# Reading a nanobody interface with ribosomal protein uS8

The target was small ribosomal subunit protein uS8 from Helicobacter acinonychis: MVNDIIADSLTRLRNASMRRLEFTQLYYAKIVVSILEIFKEKGFIKDFNIKDKDKKQSVYVQLAYDEKGYSKISEVKRLSKPGRRVYKQKNELKRFKNGYGVIVVSTSKGVITNEEAYRQNVGGEVLCSIW

The starting binder was a nanobody, numbered here sequentially along its chain: QVQLVESGGGLVQAGDSLRVSCAGSGFFSSLGAMGWFRQAPGKEREFVASIVFEVWTFYADSVRGRFTISRDNAESMMYLQMNSLKPEDTAVYYCAARVLSEFSSRSSEGYDYWGQGTQVTVSS

The site was mainly strand surface, spanning target Glu22 to Gln25, Asp47 to Lys53 and Tyr60 to Gln62, with helical Arg19 and loop residue Leu21 alongside. Initially, the binder's CDR2 covered target Phe23, Asn49 and Tyr60, its Trp56 hydrogen-bonded to Asp47, and CDR3 reached Glu22. All structures and effects on binding here are computed estimates, not measurements.

Mutations always refer to the binder.

## 1. Phe53 to Met, Glu54 to Ile, Ser101 to Phe, Ser104 to Val

In CDR2, Phe53 lay against target Tyr60 and Glu54 formed a salt bridge with Lys51. In CDR3, Ser101 and Ser104 grazed target Leu21 and Glu22, respectively.

This variant was predicted to bind more weakly than the start. It had no reliable pose, and no single mutation could be blamed.

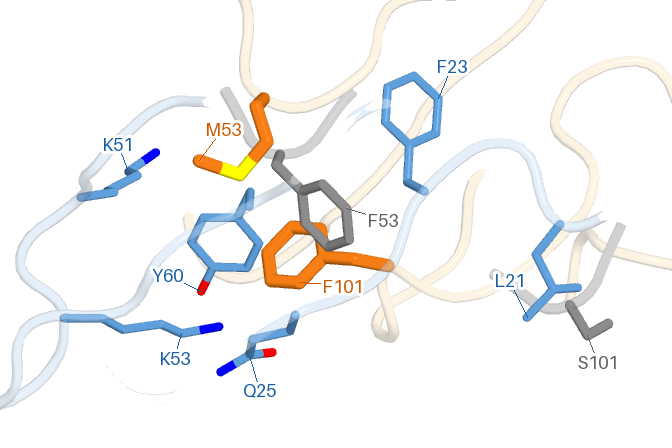
Phe53 to Met and Ser101 to Phe near target Leu21, Phe23 and Tyr60, with old side chains gray, new ones orange and target residues blue. Here and below, any dashes link polar atoms that lie close in one sampled model; the discussion ignores those that don't recur across predictions.

## 2. Glu54 to Arg

This mutation reversed the charge paired with target Lys51.

Predicted binding was inferior to the start's, and no convincing pose emerged. Arginine was probably repelled by the lysine that glutamate had attracted.

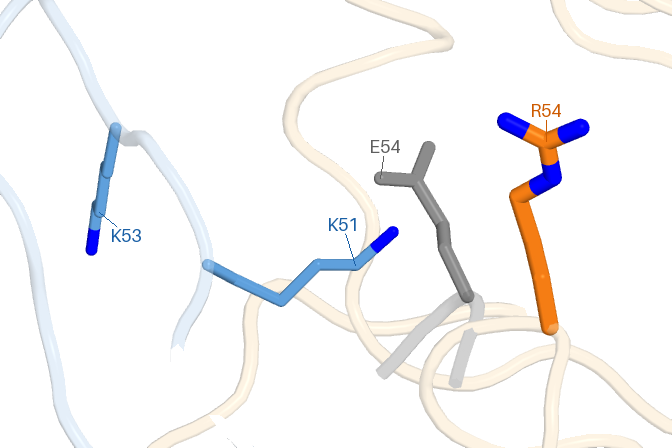
Glu54 to Arg beside target Lys51 and Lys53.

## 3. Gly32 to Asn, Phe58 to Leu

Gly32, in CDR1, had no persistent target contact, while Phe58, in CDR2, rested on target Phe23.

Computed affinity improved greatly, making this the current lead. Leu58 still covered Phe23, and Asn32 brushed target Lys53 and Tyr60. Binder Ser101 and Glu102 gained hydrogen bonds to target Gln25 and Thr24, respectively. Either mutation may have helped CDR3 settle against the strand.

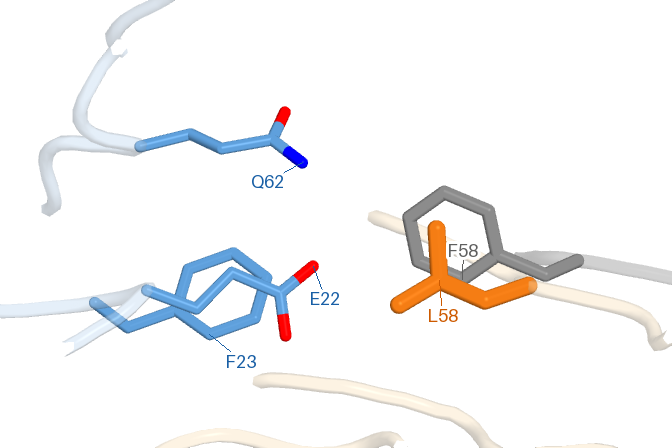
Phe58 to Leu with target Glu22, Phe23 and Gln62.

## 4. Phe53 to Trp, Glu54 to Gly, Val55 to Ile, Ser101 to Thr

Phe53 touched target Phe23 and Tyr60, Glu54 paired with Lys51, Val55 sat on Asn49, and Ser101 hydrogen-bonded to Gln25.

The combination was predicted to harm binding, and the lead stood. Trp53 retained the aromatic contacts and Ile55 reached Lys51, but the salt bridge at position 54 and the hydrogen bond at 101 disappeared. Those losses may have outweighed gains that included a salt bridge from binder Arg106 to target Glu22.

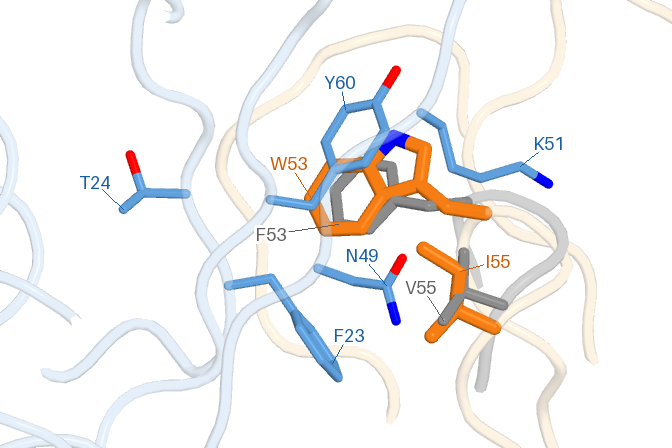
Phe53 to Trp and Val55 to Ile near target Phe23, Asn49, Lys51 and Tyr60.

## 5. Ser104 to Asn

Ser104 hydrogen-bonded to the backbone of target Glu22.

The variant tied with the current lead on predicted affinity and was not kept. Asn104 made the same bond, suggesting that either small polar side chain could serve.

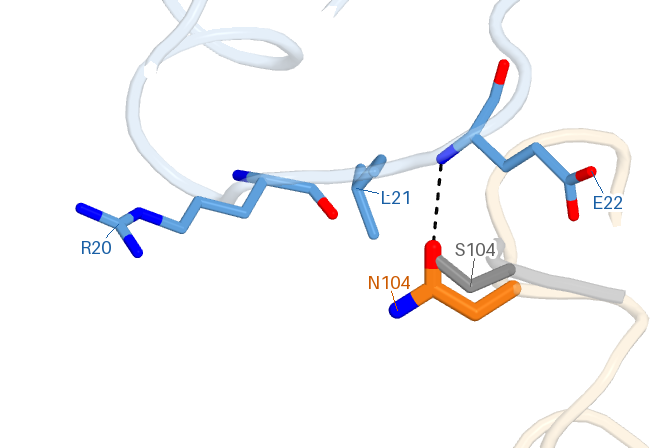
Ser104 to Asn beside target Arg20, Leu21 and Glu22.

## 6. Ser107 to Pro

Ser107 lay in CDR3, without lasting contact with the target.

With proline, the binder was predicted to bind far more weakly, and the mutation was set aside. No dependable pose remained. Proline restricts the backbone and may have disturbed this version of the loop, though the contacts offered no explanation.

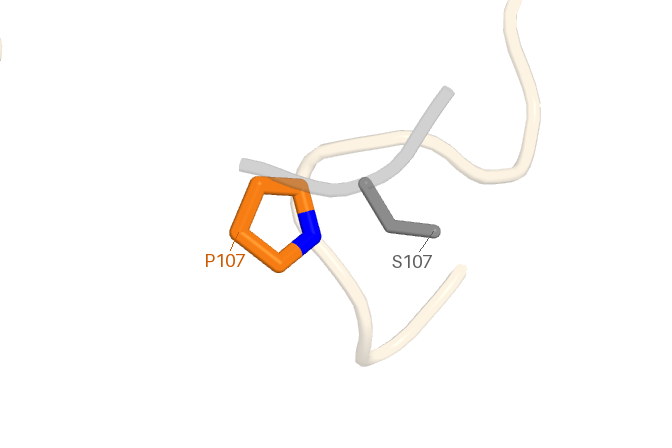
Ser107 to Pro laid onto the earlier design's pose, with no target residue close enough to draw.

## 7. Leu58 to Val, Ser105 to Tyr

Both old residues touched target Phe23, and Ser105 also hydrogen-bonded to Glu22 through backbone and side chain.

Modelled binding was far inferior to the current lead's, and the variant could not be placed reliably. Valine may have been too short to cover Phe23, or tyrosine too bulky for serine's place.

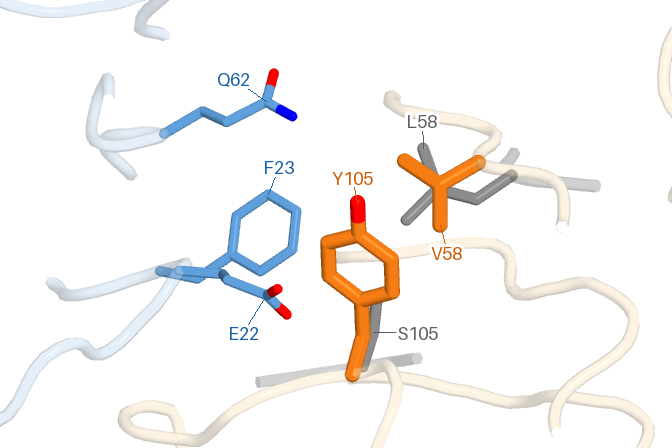
Leu58 to Val and Ser105 to Tyr near target Glu22, Phe23 and Gln62.

## 8. Ser30 to Thr, Phe103 to Lys

Ser30, in CDR1, grazed target Lys53. Phe103, in CDR3, packed against target Phe23 and made backbone-to-backbone hydrogen bonds with Glu22 and Phe23.

Predicted affinity declined sharply, so the lead stayed. Thr30 had no stable contact, and Lys103 only skimmed target Arg19 and Leu21. Binder Ser101 lost Gln25, and Glu102 lost its salt bridge to Arg19. Trading an aromatic anchor for a positive charge near Arg19 plausibly loosened CDR3, although that mutation was not tested alone.

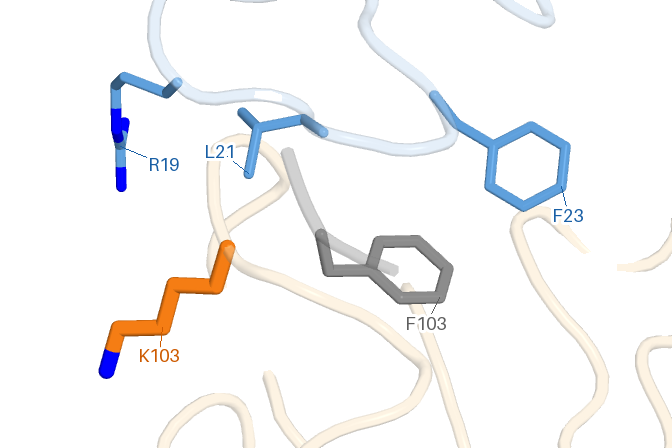
Phe103 to Lys with target Arg19, Leu21 and Phe23.

## 9. Ser29 to Ala, Ser104 to Pro

Ser29, in CDR1, made a backbone hydrogen bond to target Lys53, while Ser104 bonded to the Glu22 backbone.

The pair was predicted to be strongly detrimental and was dropped. Ala29 kept its bond, but Pro104 lost contact, and neighbouring Phe103 lost its backbone pairing and packing. Proline was the likelier cause: unlike serine or asparagine, it cannot donate a hydrogen bond.

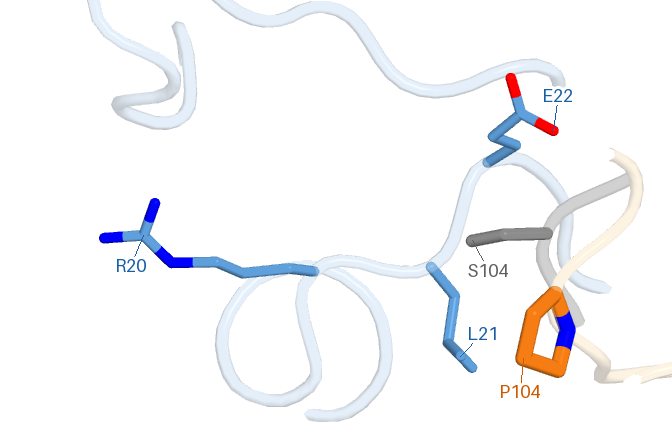
Ser104 to Pro beside target Arg20, Leu21 and Glu22.

## 10. Ala33 to Leu, Glu54 to Asp, Arg98 to Thr, Leu100 to Ala

Only Glu54 consistently touched the target, through packing and its salt bridge with Lys51. Ala33 belonged to CDR1, and Arg98 and Leu100 to CDR3.

The variant won on predicted affinity and became the current lead. Asp54 made a backbone hydrogen bond to Lys51 in place of the salt bridge, while the other new residues stayed off the target. Binder Ser101 switched to backbone-to-backbone bonding with Gln25, Val55 reached Lys51, and Trp56 reached Val61. The loops may have seated better, but no mutation could be credited individually.

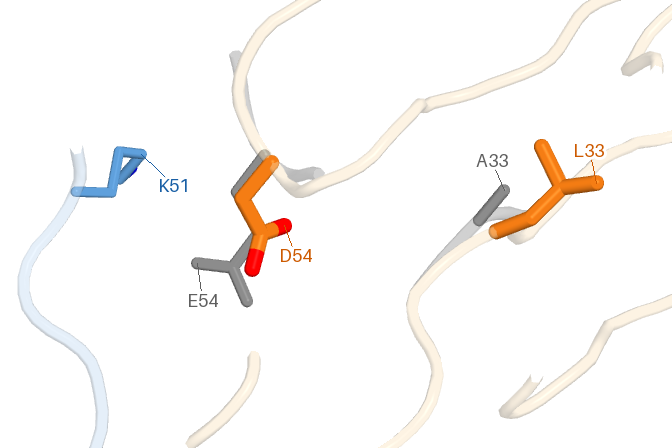
Glu54 to Asp and Ala33 to Leu, shown with target Lys51.

## 11. Glu102 to Tyr, Arg106 to Phe

Glu102 formed a salt bridge with target Arg19, hydrogen-bonded to Thr24 and touched Leu21. Arg106 brushed target Glu22.

This variant was expected to bind more weakly and was not retained. Tyr102 lay against Arg19, Leu21 and Thr24, and Phe106 against Glu22, while binder Ser101 lost its packing on Gln25. Aromatic bulk apparently did not compensate for the lost polar bonds.

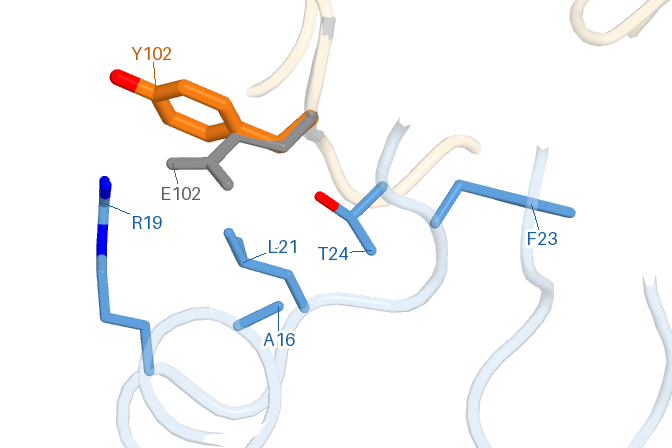
Glu102 to Tyr among target Arg19, Leu21 and Thr24.

## 12. Phe53 to Leu, Ser101 to Gln, Phe103 to His, Ser104 to Asp

Phe53 contacted target Phe23, Thr24, Gln25 and Tyr60. Ser101, Phe103 and Ser104 bonded to the target backbone at Glu22, Phe23 and Gln25.

Computed binding was far inferior to the current lead's, with no trustworthy pose. Removing both phenylalanines may have stripped packing from Phe23, and Asp104 may have been repelled by Glu22, but these effects were inseparable.

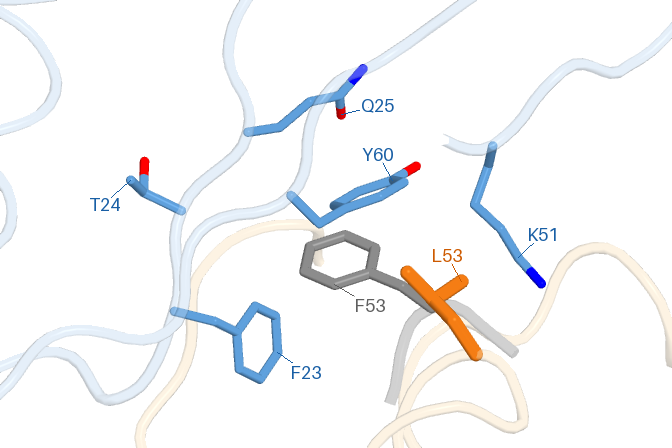
Phe53 to Leu near target Phe23, Thr24, Gln25 and Tyr60.

## 13. Ser107 to Pro

Ser107 still had no steady target contact, but the lead now carried the mutations from variant 10.

Predicted affinity improved, and this became the current lead. Pro107 also stayed off the target, so contacts did not explain the reversal from variant 6. Proline may have stabilized a useful CDR3 shape that was accessible only in the new background.

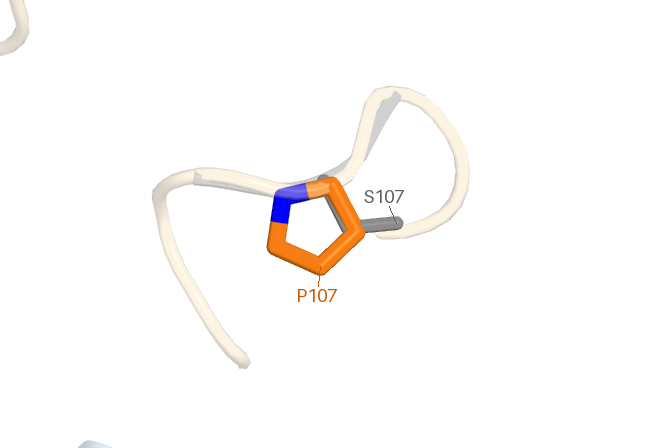
Ser107 to Pro, with no target residue near enough to be drawn.

## 14. Phe53 to Tyr, Asp54 to Glu

Phe53 rested on target Phe23, Thr24 and Tyr60, while Asp54 now only grazed Lys51.

The pair was predicted to be roughly neutral, leaving the lead unchanged. Tyr53 kept Phe23 and Tyr60 but not Thr24, Glu54 packed against Lys51, and binder Ser101 lost its backbone bond to Gln25. Preserving the ring and the acid probably preserved most of the fit.

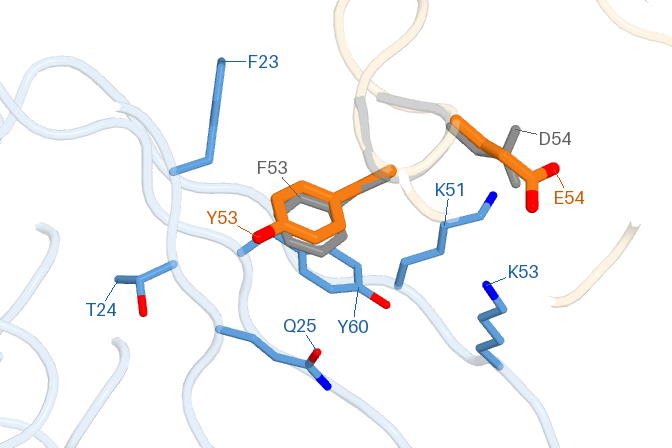
Phe53 to Tyr and Asp54 to Glu near target Phe23, Lys51 and Tyr60.

## 15. Asn32 to Gln, Phe53 to Tyr

Asn32 lightly touched target Gln25 and Lys53, and Phe53 lay against Phe23, Thr24 and Tyr60.

The variant lost heavily to the current lead on predicted affinity. Tyr53 kept those contacts, while Gln32 reached Phe23 and hydrogen-bonded to its backbone. The pose shifted, parting binder Ser101 from Gln25 and breaking Ser29's bond to Lys53. Since Tyr53 had been tolerated alongside Glu54, the longer glutamine was the likelier cause.

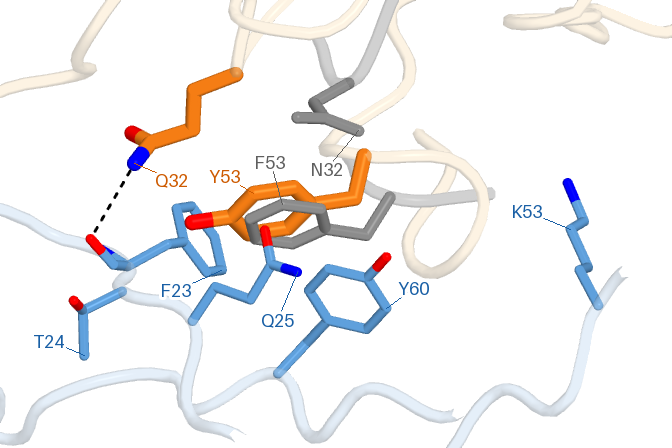
Asn32 to Gln and Phe53 to Tyr near target Phe23, Gln25, Lys53 and Tyr60.

## What the target wants from a binder

The best design was variant 13: QVQLVESGGGLVQAGDSLRVSCAGSGFFSSLNLMGWFRQAPGKEREFVASIVFDVWTLYADSVRGRFTISRDNAESMMYLQMNSLKPEDTAVYYCAATVASEFSSRPSEGYDYWGQGTQVTVSS

It combined the mutations of variants 3, 10 and 13, had a confidently modelled interface, and was predicted to bind far better than the start.

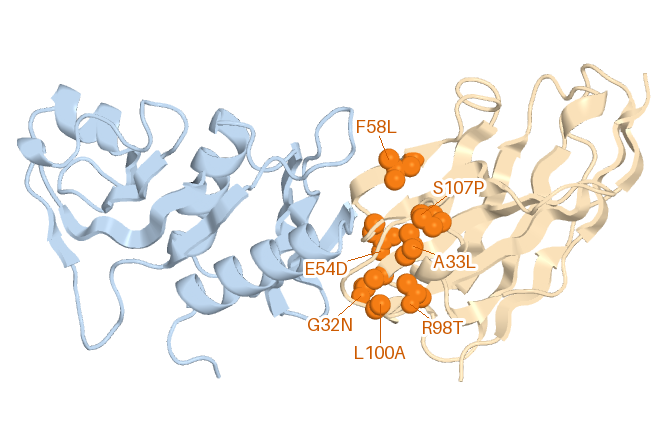
The final complex, with the target pale blue, the binder pale orange and side chains differing from the start as orange spheres.

The predictions favored hydrophobic cover for target Phe23, supplied by binder Val52, Phe53, Trp56, Leu58 and Phe103. Trp56, never mutated, also spanned target Asp47 to Asn49, Tyr60 and Val61, with Val55 nearby on Asn49 and Lys51. Phenylalanine or tyrosine suited binder position 53, and an acid suited 54, beside target Lys51.

They also favored CDR3 pairing with the target backbone from Glu22 to Gln25. That went with serine at binder positions 101 and 105, glutamate at 102 for target Arg19 and Thr24, phenylalanine at 103, and serine or asparagine at 104.

They disfavored arginine at 54 and, less certainly because other mutations came along, lysine at 103, proline at 104, tyrosine at 102 or 105, and glutamine at 32. Proline at 107 was favored only after other loop residues had changed, so even positions away from the target needed judging in context.